An antibody Fv against the yeast Sm-like protein LSm5: a residue-by-residue account

The surface of LSm5 that this antibody covers has three characters: a greasy stretch formed by the early part of the chain and a late strand, an acidic patch flanked by tryptophans, and a basic tail at the C-terminal end. The target is the U6 snRNA-associated Sm-like protein LSm5 from a yeast of the Saccharomycetaceae, part of a ring of related proteins that binds U6 snRNA. The structures here are models, and each change in binding is read from a structure prediction model's view of the interface, not from a laboratory measurement.

LSm5, the target: MSLLPDVLPLEVIDKTIGQAVWIILQSQPNREFTGTLIGFDDFVNVIIEDAVEWGIDPNDDFKEIIIMEHHGRMLLSGNNIAMLVPGGKR
The starting antibody, heavy chain then light chain: VH: EVQLVESGGGLVRPGRSLRLSCTVSGFPVVIAAMSWVRQAPGKGLEWISFIMIIFPGETKEYAASVKGRFTISRDDSKNIAYLQMNSLKTEDTAVYYCTRNDVTRERRRLTFLTDVWGQGTTVTVSS VL: DIQMTQSPSSLSASVGDRVTITCRTSQDIYNYLAWYQQKPGKAPKLLIFDASRLQTGVPSRFSGSGSGTVFTLTISSLQPEDFAAYYCQQGYNARGTFGQGTRLEIK

Co-folded model of the target and the binder:
């Protein structure tokens, strides 16, 4: 018998399609992206529209820099998602 | 049109339990950050509970005044948020509001704005 | 929890007066502060978010300012419909604590 943590099913991500999302990858260091979720597959490879990759300002941990800005659709593949957070922009 | 409608309030004796429901329309509850806020008669607003997805899991928060007695949850198929209130005290007498939080990523963290309110449901706890 | 302290707790003013309500926080919350208006028997209504941004449909006589630990809500020319309670709330974290409120009475 395997013990599984209380995790939400992948179908929850379906409901986030079309929404702004914050994605953190398991890479070292963790890479962070924001954008609009367009789609995903069973391996949680995701398609993001208008993605922005964020980094930390080396002089202020509360200040961010943009590492990359991508117009159009971008596939995040080959990395496991550590977290996906649905969130709106103000 | 976004709408939150609370139900389940009423008169109950101390030590008993009550479950409040928040029926959500206009957005899927599963992708939202939801909170409960209460207001005792003649008093101010008190935040009491919060729930949101952080896939593959979720996070819940409780005010110290209710922690261990109240449980926030949701039913994604019915699009309802719940507040289970156990071991009710007279101090829990209040109007209970269901709220939605707008969530923004900024400075590598999440920030929150309570942007939608229900009209409230009244809970009275008395002997 | 982040403590939110409003002042004054209540005040009376006349139509046309300029009114200022202050909210102080127990720690730096940057600009993540919202102001709400609540009329008797009604749910609160969002007025100002991110300390100074006016919510759609809110009259321009309302304004907000401040950052860090001290914030103000100003009504530049008080109207009869502004009789209400006013609350600040921090949005810095998920435990969105409120100030104790300010009752504004119109003479």
């Amino acid at each position: 018998m395997s013990l599984l943590p209380d995790v939400l099913p992948l179908e929850v991500i379906d409901k986030t399609i079309g929404q702004a999302v914050w994605i953190i990858l398991q890479s070292q260091p963790n890479r962070e992206f924001t954008g609009t979720l367009i789609g995903f597959d069973d391996f949680v490879n995701v398609i993001i529209e208008d993605a922005v990759e964020w980094g930390i300002d080396p002089n202020d941990d509360f200040k961010e820099i943009i590492i990359m800005e991508h117009h159009g659709r971008m596939l995040l593949s080959g990395n496991n998602i550590a977290m996906l957070v649905p969130g709106g922009k103000r | 049109e976004v709408q939150l409608v609370e139900s389940g309030g009423g008169l109950v004796r101390p030590g008993r339990s009550l479950r409040l429901s928040c029926t959500v329309s206009g957005f899927p509850v599963v992708i939202a950050a939801m909170s409960w806020v209460r207001q005792a008669p003649g008093k101010g607003l008190e935040w009491i509970s919060f729930i949101m997805i952080i896939f593959p899991g979720e996070t819940k928060e409780y005010a110290a005044s209710v922690k261990g007695r109240f449980t926030i949850s949701r039913d994604d198929s019915k699009n309802i948020a719940y507040l289970q209130m156990n071991s009710l005290k007279t101090e829990d007498t209040a109007v209970y509001y269901c709220t939605r939080n707008d969530v923004t990523r900024e400075r590598r963290r999440l920030t929150f704005l309570t942007d939608v309110w229900g009209q409230g449901t009244t809970v009275t706890v008395s002997s | 929890d982040i403590q939110m302290t409003q002042s004054p707790s209540s005040l009376s003013a006349s139509v046309g007066d300029r009114v200022t309500i202050t909210c102080r926080t127990s720690q730096d919350i940057y600009n993540y502060l919202a102001w709400y208006q609540q009329k008797p028997g009604k749910a609160p209504k969002l007025l100002i978010f991110d300390a100074s941004r006016l919510q759609t449909g809110v009259p321009s006589r309302f304004s907000g300012s401040g950052s860090g630990t001290v914030f103000t809500l100003t009504i530049s020319s008080l109207q009869p419909e502004d009789f209400a309670a006013y609350y600040c709330q921090q949005g810095y974290n998920a435990r969105g604590t409120f100030g104790q409120g300010t009752r504004l009475e119109i003479k």

Binder residues carry the prefix H: or L: for their chain, and residues without a prefix belong to LSm5. Numbers run sequentially along each chain, so they are not Kabat numbers.

In the starting model, CDR-H1 and CDR-H2 cover the greasy stretch, with H:Phe55 against Leu10, Ile13 and Leu84. In CDR-H3, H:Arg105 and H:Arg108 meet the acids Glu32 and Glu64. H:Asp102 and L:Asp50 both form salt bridges with Arg90 in the tail. This design is the first incumbent.

The first variant has three changes: leucine in place of H:Phe55, asparagine in place of H:Arg108 and tyrosine in place of H:Thr111. H:Phe55 sits in the greasy stretch and shares a backbone hydrogen bond with Leu84. H:Arg108 has a salt bridge with Glu32, packs against Ile56 and Glu64, and bonds to Glu64 through its own backbone. H:Thr111 hydrogen-bonds to Arg90. The triple variant is predicted to lose affinity, and the incumbent stays. The model does not settle on a placement for the new side chains, so there are no new contacts to read. Losing the arginine's charge opposite Glu32 probably contributes, but the three changes cannot be separated.

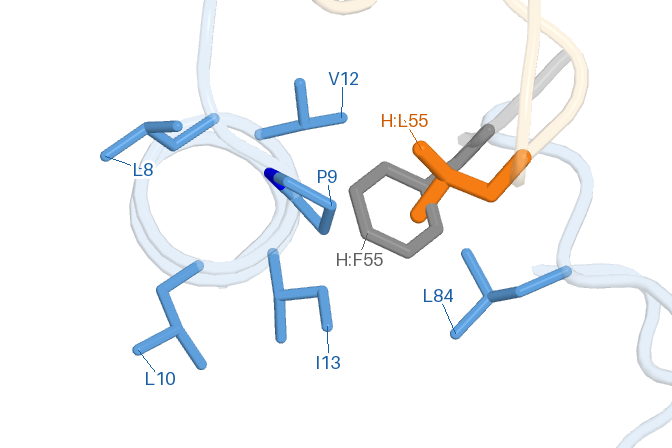
Leucine in place of H:Phe55, with the old side chain gray, the new one orange and target residues, including Leu10, Ile13 and Leu84, blue. The close-ups each come from a single predicted structure, whose polar contacts are dashed; the text follows the consensus of the predictions, so the two can differ.

The next variant has one change, isoleucine in place of H:Val30 in CDR-H1, where the valine packs against Val12 and Lys15. Binding is evaluated for this change, which is predicted to help, and the variant becomes the incumbent. H:Ile30 keeps both contacts and adds Glu11. Nearby, H:Ile31 and H:Ile53 now reach Val12, and H:Phe55 reaches Val44. The likely reason is size: one more carbon gives more greasy surface to bury.

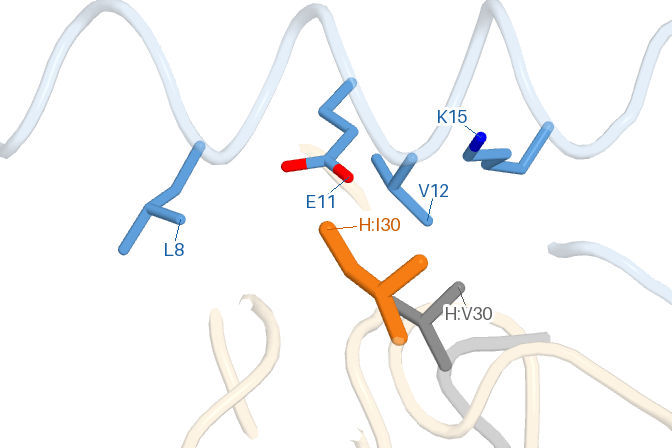
Isoleucine in place of H:Val30, shown with Leu8, Glu11, Val12 and Lys15.

Tyrosine in place of H:Val103 comes next. This CDR-H3 valine only brushes Gly87 and Gly88. If the binder is edited this way, the model expects it to bind much less strongly, so the incumbent stays. The tyrosine's position is not resolved, and the contacts do not explain so large a loss.

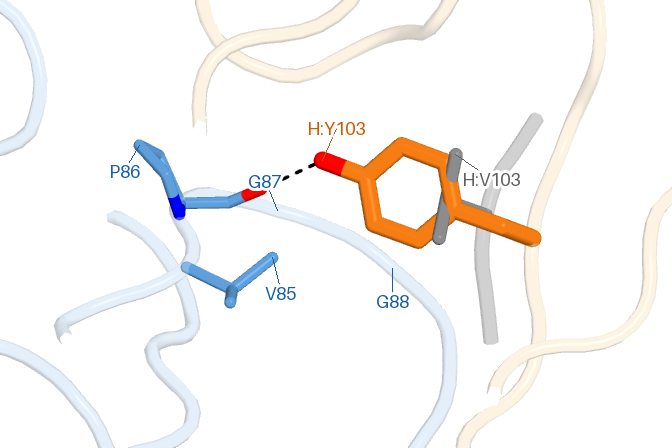
Tyrosine in place of H:Val103, shown with Val85, Pro86, Gly87 and Gly88.

Another variant combines tyrosine in place of H:Phe55, serine in place of H:Gly57 and tyrosine in place of H:Leu113. In the incumbent, H:Phe55 packs against Pro9, Val12, Ile13, Val44 and Leu84 and keeps its backbone bond to Leu84, while H:Gly57 and H:Leu113 have no lasting contact with the target. With these changes, the binder is expected to bind more tightly, and all three are carried forward. H:Tyr55 keeps the phenylalanine's contacts except Pro9. H:Ser57 now packs against Met1, and H:Tyr113 touches nothing steadily. The contact with Met1 may help, though the variant does not show which change matters.

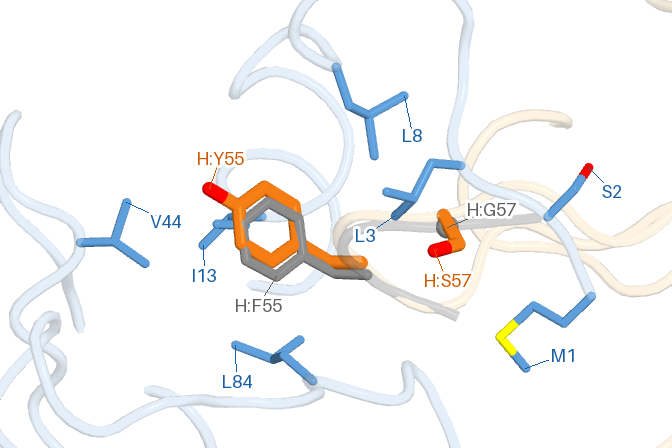
Tyrosine in place of H:Phe55 and serine in place of H:Gly57, shown with target residues including Met1, Ile13, Val44 and Leu84.

The following variant has glutamate in place of H:Ile30, tryptophan in place of H:Arg105 and methionine in place of H:Arg108. H:Ile30 packs against Glu11, Val12 and Lys15. H:Arg105 lies against Trp22, Thr34 and Trp54 and has salt bridges with Glu32 and Glu64. H:Arg108 pairs with Glu32, packs against Ile56 and Glu64, and bonds to Glu64 through its backbone. This variant is predicted to lose a great deal of affinity, and the incumbent stays. None of the three new side chains has a reliable placement. Removing two positive charges from an acidic patch is a likely contributor, but the glutamate's share is unknown.

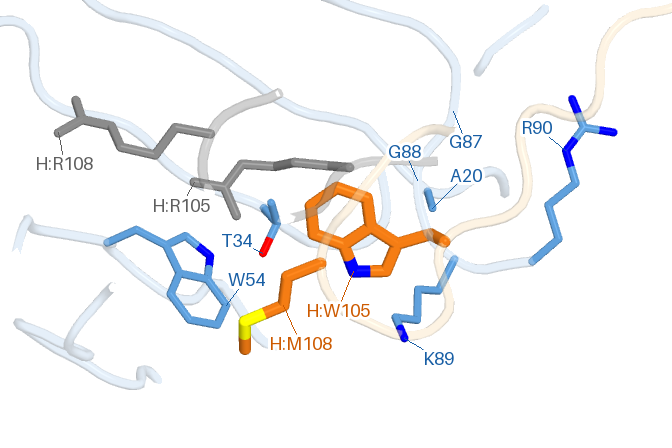
Tryptophan in place of H:Arg105 and methionine in place of H:Arg108, laid onto the earlier design's pose, with target residues including Thr34, Trp54 and Arg90.

Next, tyrosine in place of H:Val103 returns, together with serine in place of H:Arg108 and histidine in place of H:Thr111. In the incumbent, H:Val103 shares a backbone hydrogen bond with Gly88, H:Arg108 has the acidic contacts just described, and H:Thr111 has no lasting contact. Binding is evaluated for the trio, which is predicted neither to help nor to hurt, so the incumbent stays. H:Tyr103 packs against Pro86, and its side chain hydrogen-bonds to that residue's backbone. H:Ser108 trades the salt bridge for a hydrogen bond to Glu32 and keeps its backbone bond to Glu64. H:His111 makes no steady contact. The gain at Pro86 may offset the lost charge pairing.

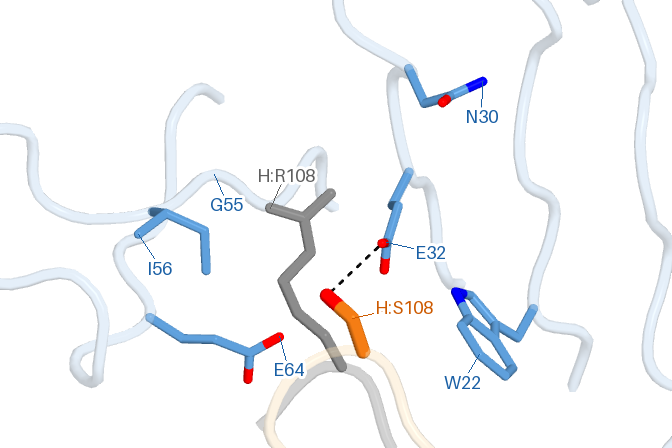
Serine in place of H:Arg108, shown with target residues including Glu32, Ile56 and Glu64.

Four changes come together in the next variant: aspartate in place of H:Pro28, tyrosine in place of H:Val103, leucine in place of H:Tyr113 and tryptophan in place of L:Tyr32. H:Pro28 packs against Lys15, and H:Val103 has its backbone bond to Gly88. H:Tyr113 and L:Tyr32 have no steady contact. If the binder is edited this way, the model expects it to bind more strongly, and all four changes are carried forward. H:Asp28 still packs against Lys15 and adds a salt bridge, an apt match of opposite charges. H:Tyr103 again bonds to the backbone of Pro86 and packs against Pro86, Gly87 and Gly88. H:Leu113 packs against Arg90, and L:Trp32 touches nothing steadily. The credit cannot be divided among them.

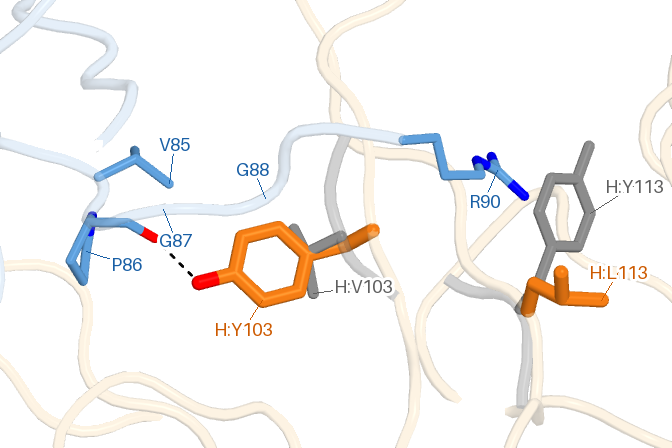
Tyrosine in place of H:Val103 and leucine in place of H:Tyr113, shown with Val85, Pro86, Gly87, Gly88 and Arg90.

A single change follows in CDR-H2, tyrosine in place of H:Met52, which lightly grazes Val85. With this change, the binder is expected to bind far less tightly, and the incumbent stays. H:Tyr52 has no lasting contact. H:Ile53 loses Leu4, H:Tyr55 loses Pro9, and H:Pro56 loses its backbone bond to Leu4, while the backbone of H:Arg108 gains a bond to Glu64. The bulkier ring probably disturbs its neighbors in the loop.

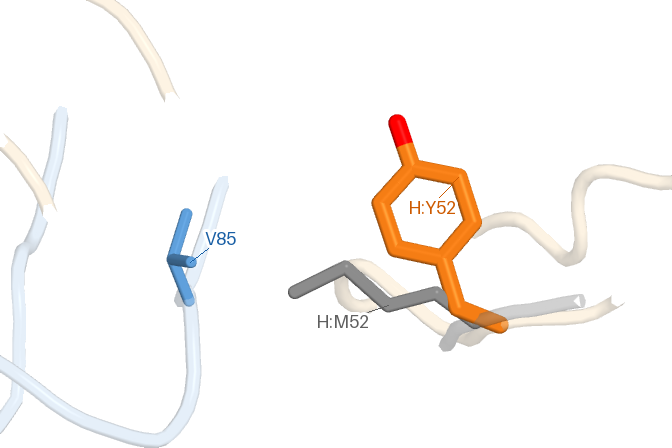
Tyrosine in place of H:Met52, shown with Val85.

The next variant takes three positions back to their starting residues: proline in place of H:Asp28, phenylalanine in place of H:Tyr55 and glycine in place of H:Ser57. H:Asp28 has its salt bridge with Lys15, H:Tyr55 packs against Pro9, Val12, Ile13, Val44 and Leu84, and H:Ser57 packs against Met1. The variant is predicted to lose much affinity, and the incumbent stays. H:Pro28 and H:Gly57 have no steady contact, and H:Phe55 keeps everything but Pro9. Both contacts with Leu4, from H:Ile53 and H:Pro56, also disappear. Losing the charge pair with Lys15 is a plausible part of the cost.

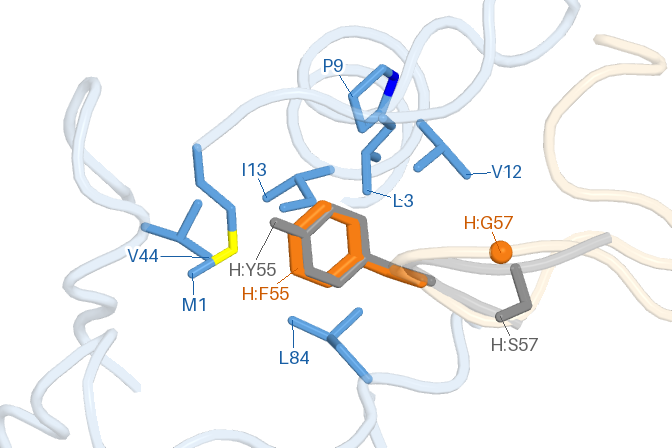
Phenylalanine in place of H:Tyr55 and glycine in place of H:Ser57, shown with target residues including Met1, Pro9, Val44 and Leu84.

Leucine in place of H:Ile30 is tried alone. The isoleucine packs against Glu11, Val12 and Lys15. Binding is evaluated for this change, which is predicted to hurt, and the incumbent stays. H:Leu30 keeps Glu11 and Val12 but exchanges Lys15 for Val7. Both side chains are equally greasy, so the difference probably lies in shape.

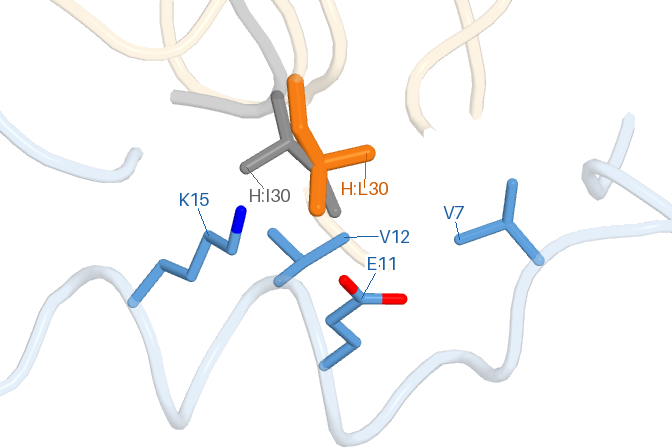
Leucine in place of H:Ile30, shown with Val7, Glu11, Val12 and Lys15.

Four heavy-chain changes follow: phenylalanine in place of H:Tyr55, glutamine in place of H:Ser57, tryptophan in place of H:Thr104 and leucine in place of H:Arg105. H:Tyr55 and H:Ser57 have the contacts already described. H:Thr104 hydrogen-bonds to Arg90, and H:Arg105 packs against Trp22 and Trp54 and pairs with Glu32 and Glu64. If the binder is edited this way, the model expects it to bind far less strongly, so the incumbent stays. H:Phe55 swaps Pro9 for Leu10, H:Gln57 loses Met1, and H:Trp104 packs against Arg90 without the hydrogen bond. H:Leu105 keeps Trp22 but loses both salt bridges, probably a major cost. Contacts with Ser2 and Leu4 also vanish.

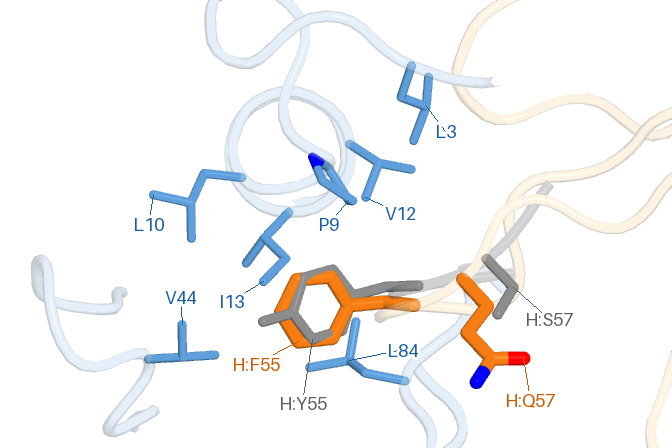
Phenylalanine in place of H:Tyr55 and glutamine in place of H:Ser57, shown with target residues including Pro9, Leu10, Ile13 and Leu84.

Another set has glutamate in place of H:Asp28, valine in place of H:Ile54, aspartate in place of H:Glu58 and glycine in place of H:Thr104. H:Asp28 pairs with Lys15, H:Ile54 packs against Met83, H:Glu58 shares a backbone hydrogen bond with Ser2, and H:Thr104 bonds to Arg90. With these changes, the binder is expected to bind far less tightly, and the incumbent stays. The new contacts cannot be read with confidence. Glycine has no side chain to offer Arg90, which may account for part of the loss.

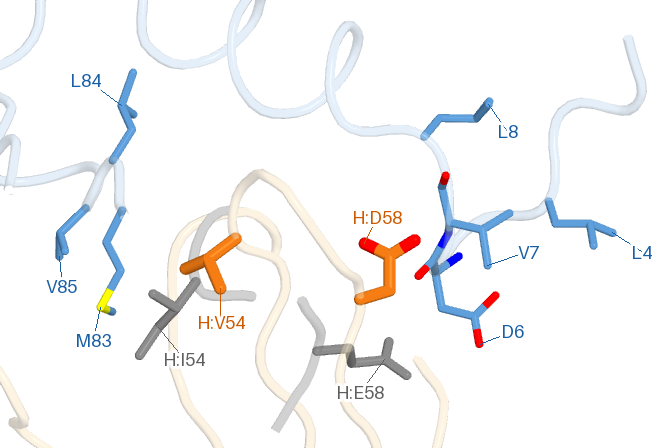
Valine in place of H:Ile54 and aspartate in place of H:Glu58, shown with target residues including Leu4, Leu8, Met83 and Val85.

Isoleucine in place of H:Asp28 is tested alone, against the aspartate's packing and salt bridge with Lys15. The variant is predicted to lose affinity, and the incumbent stays. H:Ile28 still packs against Lys15 but cannot pair with its charge, the likeliest reason for the loss. Contacts with Ser2 and Leu4 go too, while H:Arg108 gains a hydrogen bond to the backbone of Asp61.

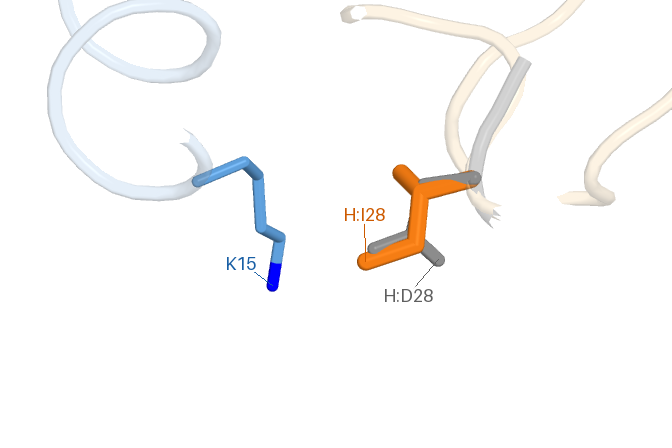
Isoleucine in place of H:Asp28, shown with Lys15.

Asparagine in place of H:Tyr55 is also a lone change, at the residue that packs against Pro9, Val12, Ile13, Val44 and Leu84. Binding is evaluated for it, and it is predicted to hurt badly, so the incumbent stays. The asparagine has no dependable placement. A small polar side chain probably suits this greasy surface poorly.

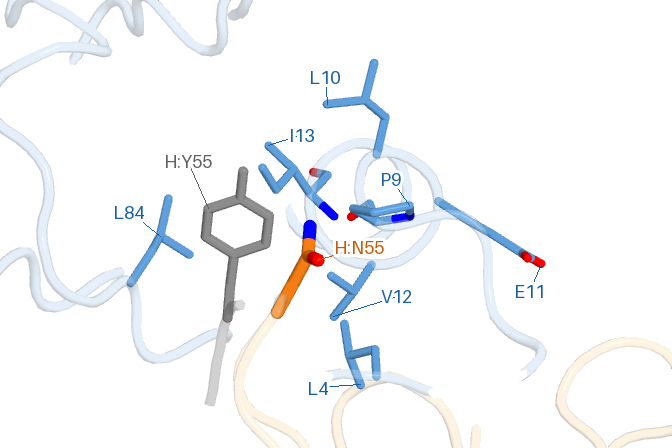
Asparagine in place of H:Tyr55, laid onto the earlier design's pose, with target residues including Pro9, Val12, Ile13 and Leu84.

The next variant has phenylalanine in place of H:Tyr55, proline in place of H:Arg107 and isoleucine in place of H:Arg109. The tyrosine's contacts are unchanged from before, H:Arg107 lightly meets Phe62 and Glu64, and H:Arg109 grazes Trp22. If the binder is edited this way, the model expects it to bind less strongly, and the incumbent stays. H:Phe55 again exchanges Pro9 for Leu10, and the two CDR-H3 replacements make only slight contact. H:Arg108 loses its salt bridge with Glu32, and H:Leu113 loses Arg90. The CDR-H3 changes may have shifted that loop.

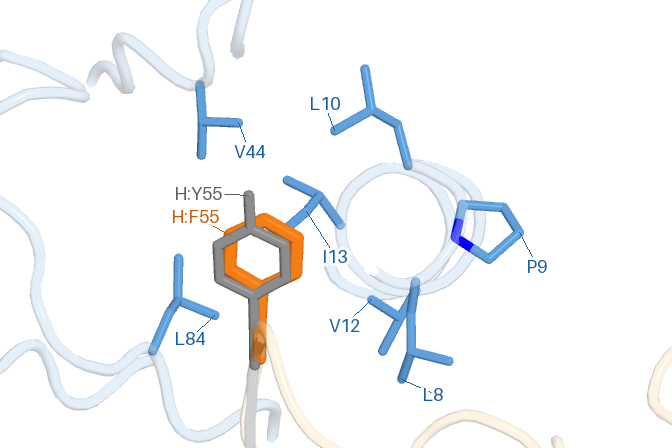
Phenylalanine in place of H:Tyr55, shown with target residues including Pro9, Leu10, Val44 and Leu84.

The overall best is therefore the variant that brought in H:Asp28, H:Tyr103, H:Leu113 and L:Trp32, on top of the earlier H:Ile30, H:Tyr55 and H:Ser57. It is predicted to bind far better than the starting antibody, with moderate confidence in its interface.

The best design, heavy chain then light chain: VH: EVQLVESGGGLVRPGRSLRLSCTVSGFDVIIAAMSWVRQAPGKGLEWISFIMIIYPSETKEYAASVKGRFTISRDDSKNIAYLQMNSLKTEDTAVYYCTRNDYTRERRRLTFLTDVWGQGTTVTVSS VL: DIQMTQSPSSLSASVGDRVTITCRTSQDIYNWLAWYQQKPGKAPKLLIFDASRLQTGVPSRFSGSGSGTVFTLTISSLQPEDFAAYYCQQGYNARGTFGQGTRLEIK

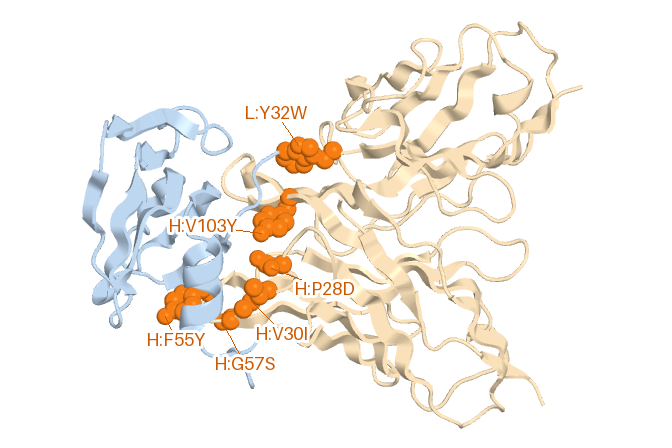
The whole final complex, with the target pale blue, the binder pale orange and the side chains that differ from the start as orange spheres.

What this target wants, as far as the predictions go, is a greasy CDR-H1 and CDR-H2 flanked by well-placed charges. At H:30 they favor isoleucine over valine or leucine, each compared alone. At H:55 they favor a large aromatic residue over asparagine; tyrosine's edge over phenylalanine is unproven, because the two were only ever compared alongside other changes. At H:28 they favor an acid facing Lys15, with aspartate ahead of isoleucine in a direct comparison. Methionine is best kept at H:52, where tyrosine is costly.

In CDR-H3, the predictions favor arginine at H:105, facing Glu32 and Glu64, though its replacements always came with other changes. H:Arg108 looks more forgiving, since serine there held level in one combination. At H:104, threonine's link to Arg90 seems worth keeping, with the same caution. Tyrosine at H:103 depends on its surroundings: costly alone in an earlier design, yet part of the best one. H:Asp102 and L:Asp50 pair with Arg90 throughout the models but were never varied. The main things to avoid are polar residues in the greasy stretch, lost positive charge opposite the acids, and bulk at H:52.